# A nanobody against pyridoxamine 5'-phosphate oxidase

The starting design is a 118-residue nanobody that lies across several strands and adjoining loops of pyridoxamine 5'-phosphate oxidase from Actinomycetes.

Target: MSVKVDLDRLSGTLADFTFAYLVTVGDDFRAHTVAVSPVLSGGTFDVGPVGNGTRRNTSAHPDVTLVWPPHDPGGHSLIVDGRGRVDGDAVTVTPVGAVLHRPAPT

Starting design: QVQLQESGGGLVQAGGSLRLSCAASGYTVSFKLSGWYRQAPGKEREFVAAISLSGSTKYADSVKGRFTISRDNAKNTVYLQMNSLKPEDTAVYYCAAASLGINAETYWGQGTQVTVSS

Backbone model:
């Protein structure tokens, strides 16, 4: 269940969120997830330093996802699909789409 | 439920060509990565090729320049064009796909046999 978020509204939407997970995929077709604190600047996320596995996945398969969990119970997650780029030990992510996602009501 | 169905395998002479297809059925799911593995008798599965949702591709060194992966989003189908086939390409070829996000999952097909004769 998702509601589209326009990319030019990301910085406002991000005010309700704190940290994220970067999700990448390896040659084994398995997801690899790490906790990150991305910073949006000039329309691109600086994800900061990440481990070898995440960098290898991003270089090989640059379509990645950032997921911010809800701050409050029952809130929305922010999901940003983007293209990752490795620069040294760090990753940057250029967004291509974003949604707010909420599980079915309990 | 998502199912992957391979087709296009068979017997071909060395130097020949085959085109494999992998059609997805079930949910309408956007795969972040789709691709192919292969397994020859007595060997472990080996990565062959992958294509991302945005069209980025990766190939194993042993197939670069001979194999081309492509995707038709309207048909939810991934293709592997295999040219200049060699006997060492003989294997069962498996389709694979991954969804990413909150509920990441990996899907595998049942495999299709490719046999390249001398």
């Amino acid at each position: 269940m998702s509601v589209k978020v326009d990319l030019d509204r990301l910085s406002g939407t991000l005010a309700d969120f704190t940290f994220a997970y970067l999700v990448t995929v390896g040659d084994d077709f398995r997801a690899h997830t790490v906790a990150v604190s991305p910073v949006l600047s000039g329309g691109t996320f600086d994800v900061g330093p990440v481990g070898n596995g995440t960098r290898r996945n991003t270089s090989a398969h640059p379509d990645v996802t950032l997921v911010w969990p809800p701050h409050d119970p029952g809130g929305h997650s922010l999901i940003v699909d983007g293209r990752g780029r490795v620069d040294g030990d760090a990753v940057t992510v250029t967004p291509v789409g974003a949604v707010l996602h909420r599980p079915a009501p309990t | 439920q998502v199912q992957l169905q391979e087709s296009g395998g068979g017997l071909v002479q060395a130097g020949g060509s085959l085109r494999l297809s992998c059609a997805a059925s079930g949910y309408t799911v956007s795969f972040k990565l789709s691709g192919w593995y292969r397994q020859a008798p007595g060997k472990e599965r080996e990565f062959v090729a992958a294509i991302s949702l945005s069209g980025s591709t990766k190939y194993a060194d042993s197939v670069k320049g001979r194999f081309t992966i492509s995707r038709d989003n309207a048909k939810n189908t991934v293709y592997l064009q295999m040219n200049s086939l060699k006997p060492e390409d003989t294997a069962v070829y498996y389709c694979a796909a991954a969804s990413l996000g909150i509920n990441a999952e990996t899907y595998w097909g049942q495999g299709t046999q490719v046999t390249v004769s001398s």

Numbering is sequential along each chain and follows no antibody scheme. The binder's CDR1 reaches target Val25 and Asp81, CDR2 meets target Pro62 and Asp63, and CDR3 stretches from target Phe29 to His101. Framework residues Tyr37 and Phe47 rest against target Asp27 and Phe29.

Every structure and effect on binding here is a computational prediction rather than a measurement. All substitutions are in the binder, each applied to the running best.

## 1. Leu33Asn and Thr106Tyr

Leu33 in CDR1 contacts target Val25, Phe29 and His61, while Thr106 in CDR3 hydrogen-bonds to the backbone of target Phe29. The pair is predicted to destabilize the complex greatly and is dropped. No reliable pose emerges. Lost nonpolar contact or added bulk could be responsible.

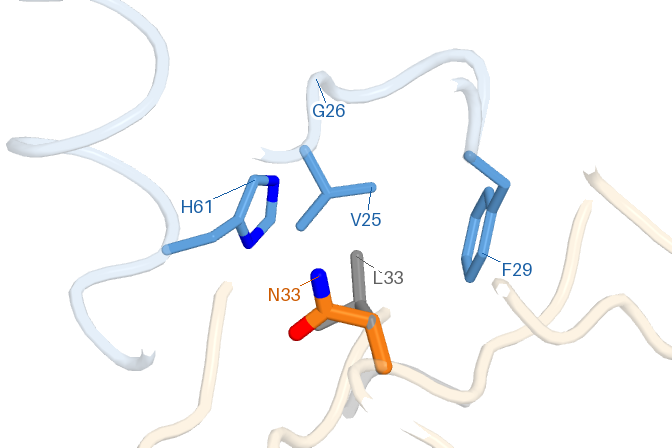
Leu33Asn overlaid on the earlier pose, with the old side chain gray, the new one orange, and target Val25, Phe29 and His61 blue. Each close-up shows one of several predicted models, with close polar atoms joined by dashes; the discussion ignores those that don't recur across predictions.

## 2. Ala50Lys and Ser52Asn

In CDR2, Ala50 grazes target Phe29 and His61, and Ser52 hydrogen-bonds to target Asp63. Once both substitutions are introduced, the predicted interaction weakens, so neither is kept. The variant's placement is uncertain, but a long, charged lysine may fit poorly where a methyl group sat.

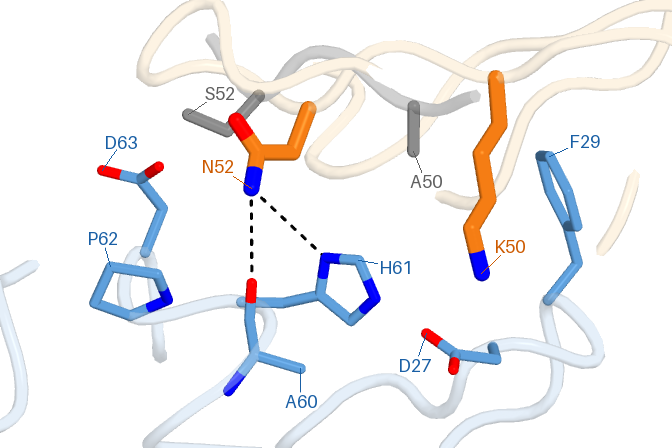
Ala50Lys and Ser52Asn near target Phe29, His61 and Asp63.

## 3. Lys32Ile and Ser34Asp

In CDR1, Lys32 forms a salt bridge with target Asp81, and Ser34 brushes target Phe29. With these substitutions, the binder is expected to fall far short of the running best. It finds no dependable pose. Removing a positive charge and adding a negative one probably suits this acidic surface badly.

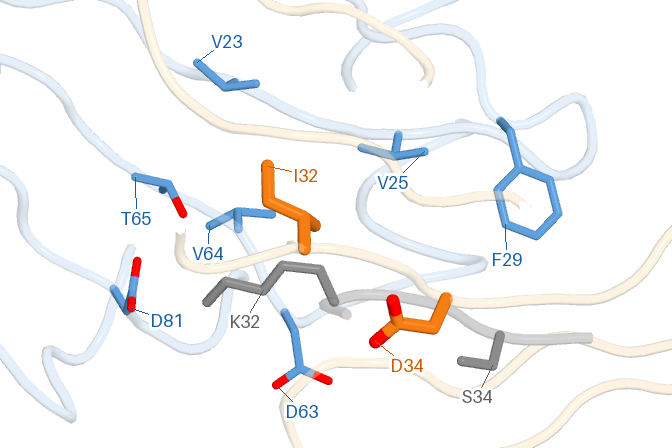
Lys32Ile and Ser34Asp near target Phe29, Asp63 and Asp81.

## 4. Ala98Leu

Ala98 in CDR3 sits against target Phe29. With leucine introduced, predicted affinity falls sharply, and alanine stays. No trustworthy pose remains to inspect, but this lone substitution suggests there is little spare room beside the aromatic ring.

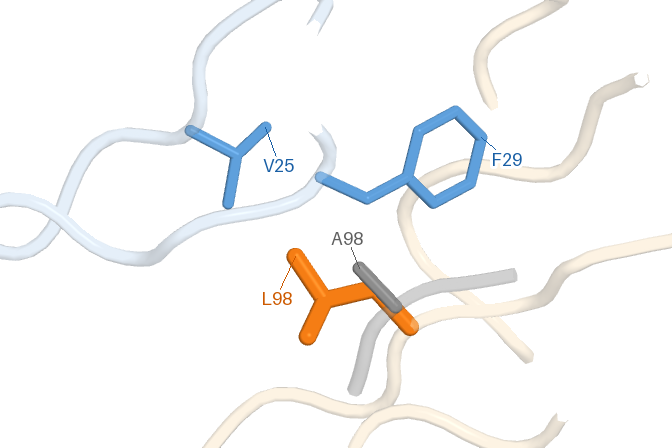
Ala98Leu beside target Val25 and Phe29.

## 5. Ser52Tyr and Lys58Met

Ser52 bonds to target Asp63, while Lys58, also in CDR2, forms a salt bridge with target Asp27. The substitutions strongly destabilize the modelled complex and are discarded. The new geometry is unresolved. Methionine cannot pair with a carboxylate, and tyrosine may carry its hydroxyl too far out to replace serine's.

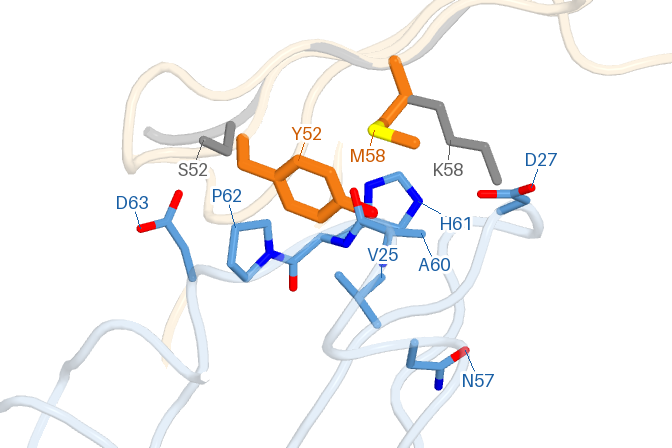
Ser52Tyr and Lys58Met overlaid on the earlier pose, near target Asp27, His61 and Asp63.

## 6. Ser56Val

Ser56 in CDR2 touches target Pro62 and hydrogen-bonds to target Arg83. Once valine is introduced, the predicted interaction strengthens greatly, and this variant becomes the running best.

Val56 keeps the proline contact but gives up the hydrogen bond, and binder Tyr37 loses its packing against target Asp27. A small branched hydrocarbon plausibly complements the proline ring well enough to outweigh these losses.

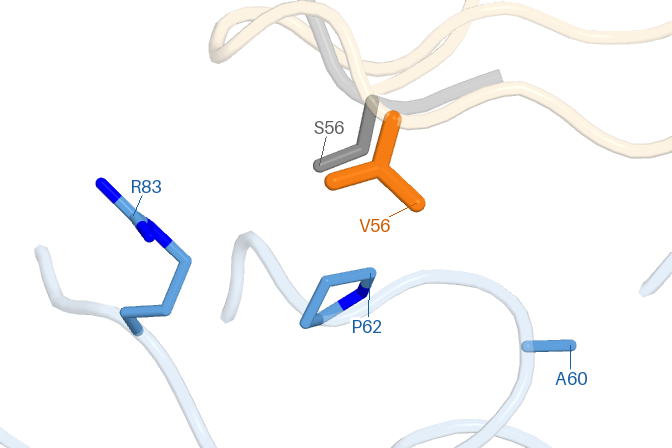
Ser56Val near target Ala60, Pro62 and Arg83.

## 7. Leu33Tyr and Val56Leu

Leu33 nestles among target Val25, Phe29 and His61, and Val56 meets target Pro62. With both enlarged, the binder is expected to trail the running best by a wide margin. It cannot be placed with confidence, and either side chain may overfill its site.

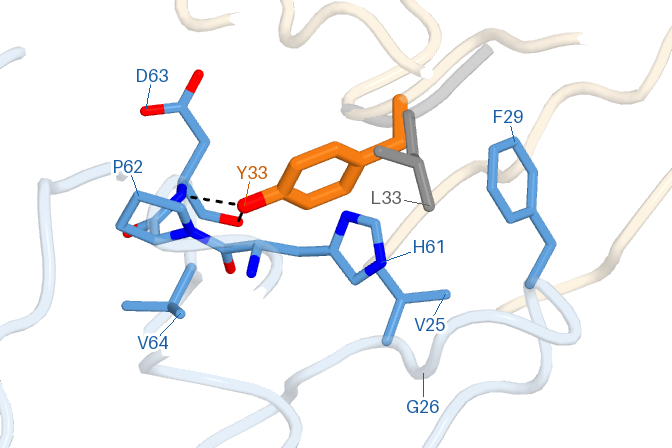
Leu33Tyr among target Val25, Phe29 and His61.

## 8. Ser99Thr and Ile102Leu

In CDR3, Ser99 has no stable partner, while Ile102 touches target Ile79 and His101. With the pair introduced, predicted affinity rises, and both are carried forward.

Leu102 holds those contacts and also reaches target Val67 and Ser77, whereas Thr99 remains unengaged. Leucine branches farther from the backbone and may fit this strand surface better, although the two effects are not separated.

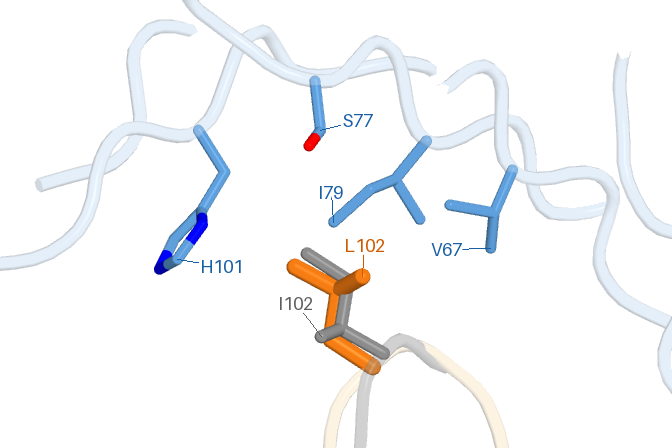
Ile102Leu against target Val67, Ser77, Ile79 and His101.

## 9. Gly35Phe and Ala97Phe

Gly35 in CDR1 and Ala97 in CDR3 only skim target Phe29. The phenylalanines are predicted to destabilize the complex severely and are dropped. No convincing pose results. Light contact need not mean free space, and the rings may crowd the interface or the nanobody's own core.

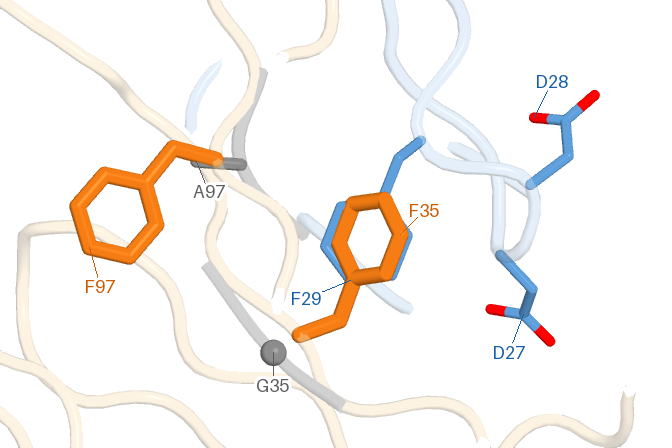
Gly35Phe and Ala97Phe overlaid on the earlier pose, near target Asp27, Asp28 and Phe29.

## 10. Gly35Asp and Ser54Asn

Gly35 borders target Phe29, and Ser54 in CDR2 bonds to target Asp63 through both backbone and side chain. Once they are replaced, the computed interaction weakens markedly, and the running best stands. The pose is uncertain. A buried charge or the missing hydroxyl could explain the decline.

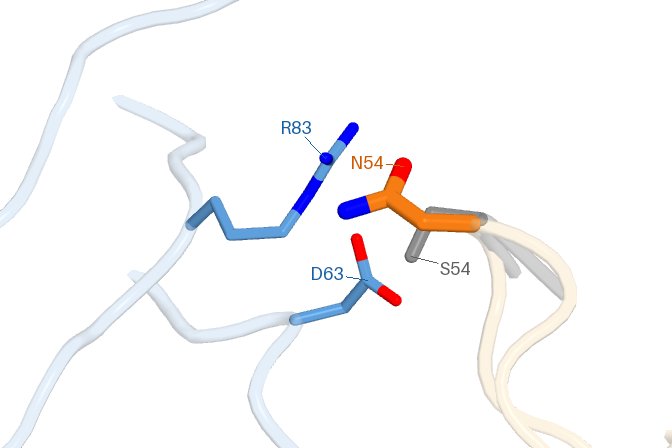
Ser54Asn overlaid on the earlier pose, near target Asp63 and Arg83.

## 11. Leu100Phe and Thr106Arg

Leu100 in CDR3 covers target Val23, Thr24, Val25, Ala31 and Val64, and Thr106 bonds to the backbone of target Phe29. With these substitutions, the binder is expected to underperform the running best badly.

Phe100 gains target Thr65 but loses Thr24 and Ala31. Arg106 bonds instead to the backbone of target Asp28 and lies close to target Arg30, so charge repulsion may compound the altered packing.

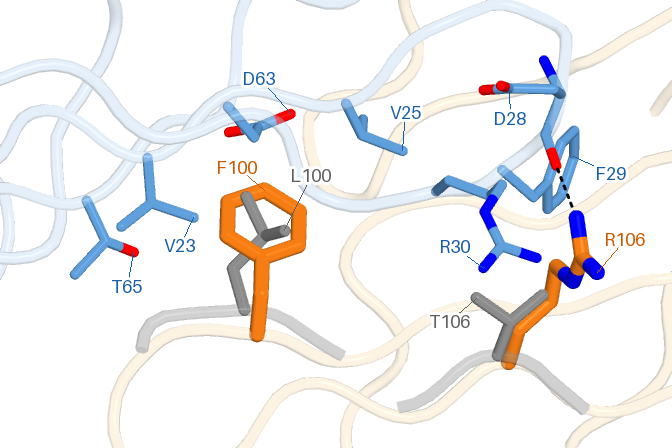
Leu100Phe and Thr106Arg near target Val23, Asp28, Phe29, Arg30 and Thr65.

## 12. Thr57Pro and Ala104Pro

Thr57 in CDR2 makes no lasting contact, and Ala104 in CDR3 just reaches target Ala31. With two prolines introduced, predicted affinity rises, and both join the running best.

Pro104 settles against target Ala31, while Pro57 still has no regular partner. The added packing may help, as may stiffening of either loop, since proline restricts backbone motion.

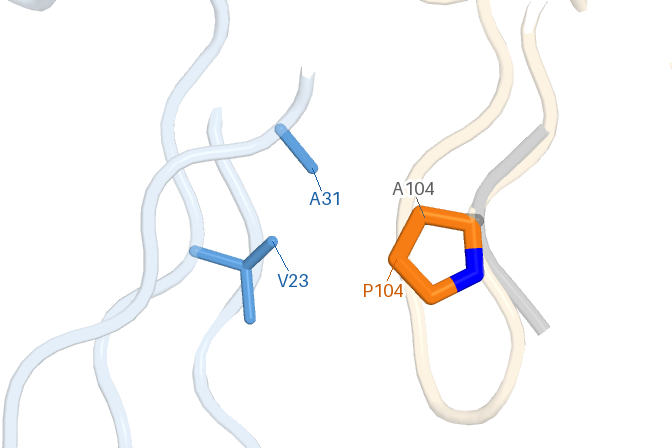
Ala104Pro beside target Val23 and Ala31.

## 13. Ser54Gln and Thr106Met

Ser54 now hydrogen-bonds to target Asp63 and Arg83, and Thr106 to the backbone of target Phe29. The pair greatly destabilizes the modelled complex and is set aside.

Gln54 retains its backbone bond to target Asp63, and Met106 still touches target Phe29, but the side-chain hydrogen bonds disappear. Binder Lys32 and Leu53 also lose packing against target Asp63. A thinner polar network is the likely cause.

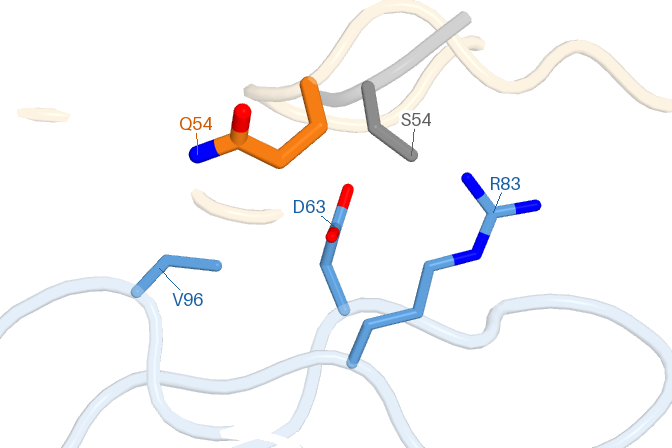
Ser54Gln near target Asp63 and Arg83.

## 14. Leu100Thr and Thr106Asn

Leu100 lies on target Val23, Thr24, Ala31 and Val64, while Thr106 holds the backbone of target Phe29. Once both are replaced, the predicted interaction persists essentially unaltered, and the running best is retained.

Asn106 preserves that backbone bond. Thr100 packs against only target Val23 but gains a hydrogen bond to target Thr65, which may offset the lost nonpolar contact.

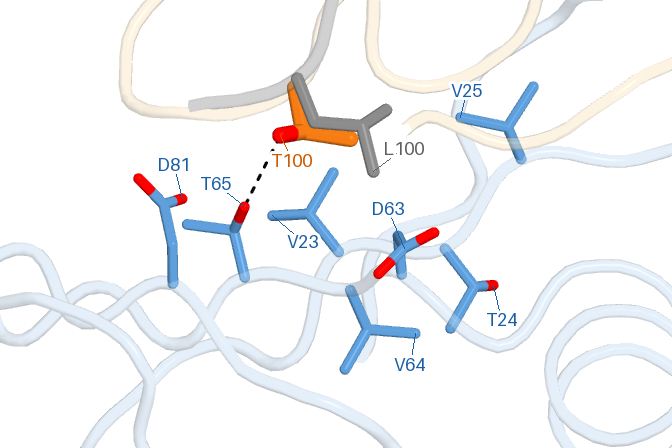
Leu100Thr near target Val23, Val64 and Thr65.

## 15. Ala97Leu and Leu100Pro

Ala97 lies at the edge of target Phe29, and Leu100 covers the patch around target Val23. With this pair, the binder is expected to lag far behind the running best. No clear pose is found. Leucine may crowd its surroundings, or proline may distort CDR3.

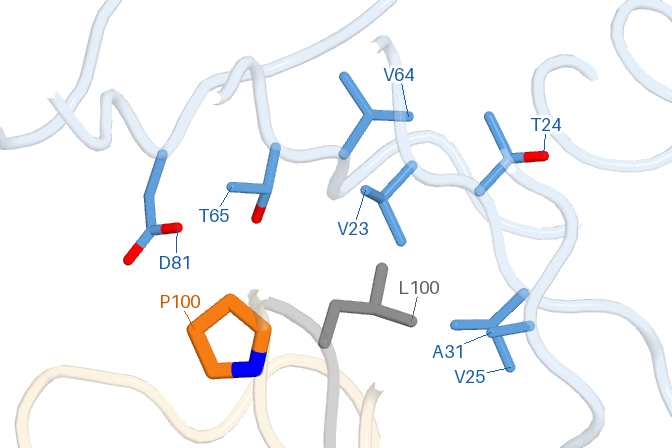
Leu100Pro near target Val23, Thr24, Ala31 and Val64.

## 16. Ser34Asp and Ser54Thr

Ser34 lightly contacts target Phe29, and Ser54 links target Asp63 and Arg83. With both substituted, computed affinity drops steeply, so the serines stay. The arrangement is uncertain. Aspartate again brings negative charge toward an acidic surface, though threonine's extra methyl could also interfere.

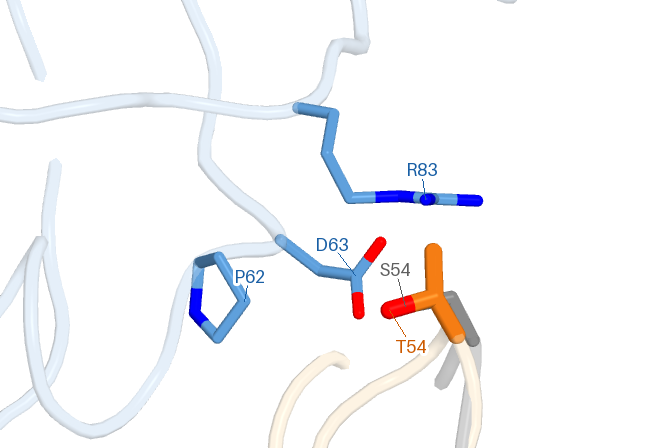
Ser54Thr overlaid on the earlier pose, near target Pro62, Asp63 and Arg83.

## 17. Asn103Ser

Asn103 in CDR3 has no consistent contact with the target. The substitution leaves the modelled complex about as stable as before and is not adopted. Serine finds no partner either, which probably explains the indifference.

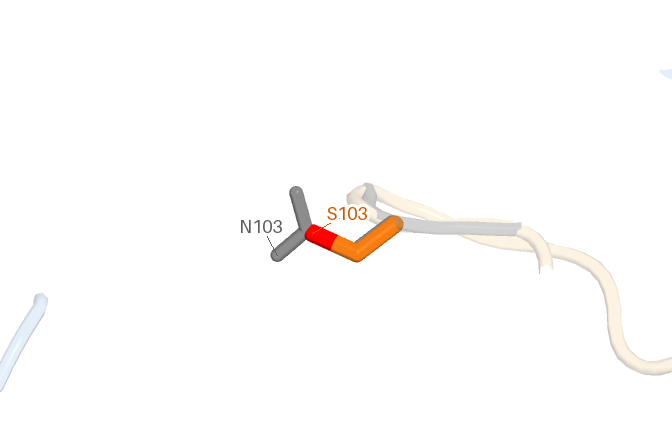
Asn103Ser, with no target residue close enough to draw.

## 18. Leu33Met and Ser52Trp

Leu33 touches target Val25, Phe29 and His61, and Ser52 bonds to target Asp63. Once the pair is introduced, the predicted interaction weakens drastically, and neither is kept. No credible pose is available, but tryptophan seems too large for serine's place, and methionine may fit less snugly than leucine.

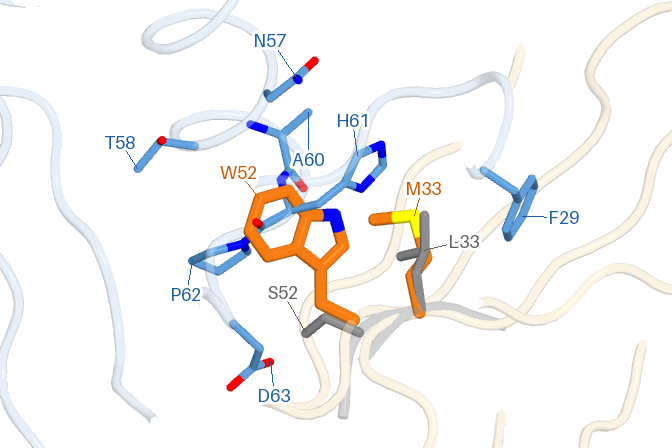
Leu33Met and Ser52Trp overlaid on the earlier pose, near target Phe29, His61 and Asp63.

## 19. Leu102Met

Leu102 contacts target Val67, Ser77, Ile79 and His101. With methionine, the binder is expected to track the running best closely, so leucine stays. Met102 loses target His101 but keeps the others, suggesting that this patch accepts either nonpolar chain.

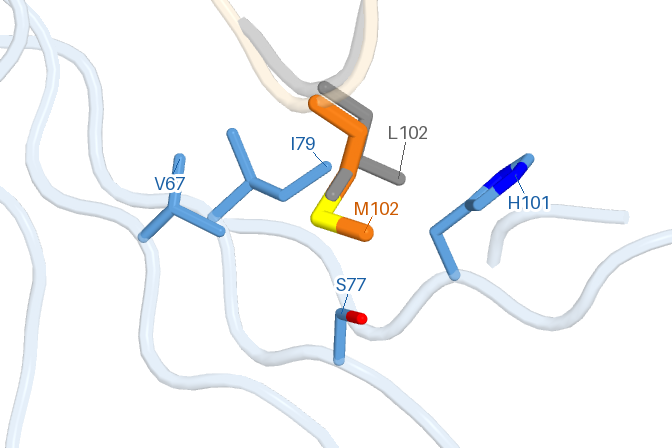
Leu102Met near target Val67, Ser77, Ile79 and His101.

## The final design and what the target favors

The overall best comes from step 12. It carries Ser56Val, Thr57Pro, Ser99Thr, Ile102Leu and Ala104Pro, and its confidently modelled interface is predicted to be far better than the starting one.

Final design: QVQLQESGGGLVQAGGSLRLSCAASGYTVSFKLSGWYRQAPGKEREFVAAISLSGVPKYADSVKGRFTISRDNAKNTVYLQMNSLKPEDTAVYYCAAATLGLNPETYWGQGTQVTVSS

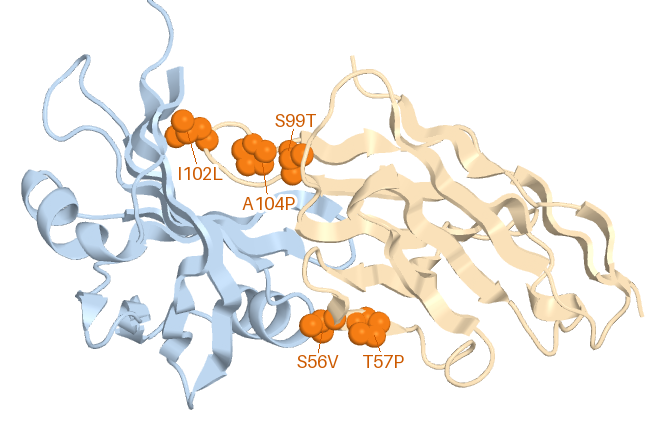
The whole final complex, with the target pale blue, the binder pale orange, and side chains that differ from the start as orange spheres.

The predictions favor a close fit around target Phe29, supplied by binder Leu33, Tyr37, Phe47, Ala96 and Ala98. Binder position 106 appears to need a short polar side chain, threonine or asparagine, that bonds to the target backbone. The favored designs also keep Ser52 and Ser54 at target Asp63, with Lys32 and Lys58 opposite target Asp81 and Asp27.

Moderately sized nonpolar residues suit the surrounding patches: valine at binder position 56, leucine or methionine at 102, and perhaps proline at 104. Position 100 takes leucine, or threonine when accompanied by Asn106.

The predictions argue against added bulk near target Phe29, larger replacements for Ser52 and Ser54, lost salt bridges, and like charges facing each other. Most of these preferences are inferred from paired substitutions. The clearest single-residue evidence favors valine over serine at binder position 56 and alanine over leucine at 98.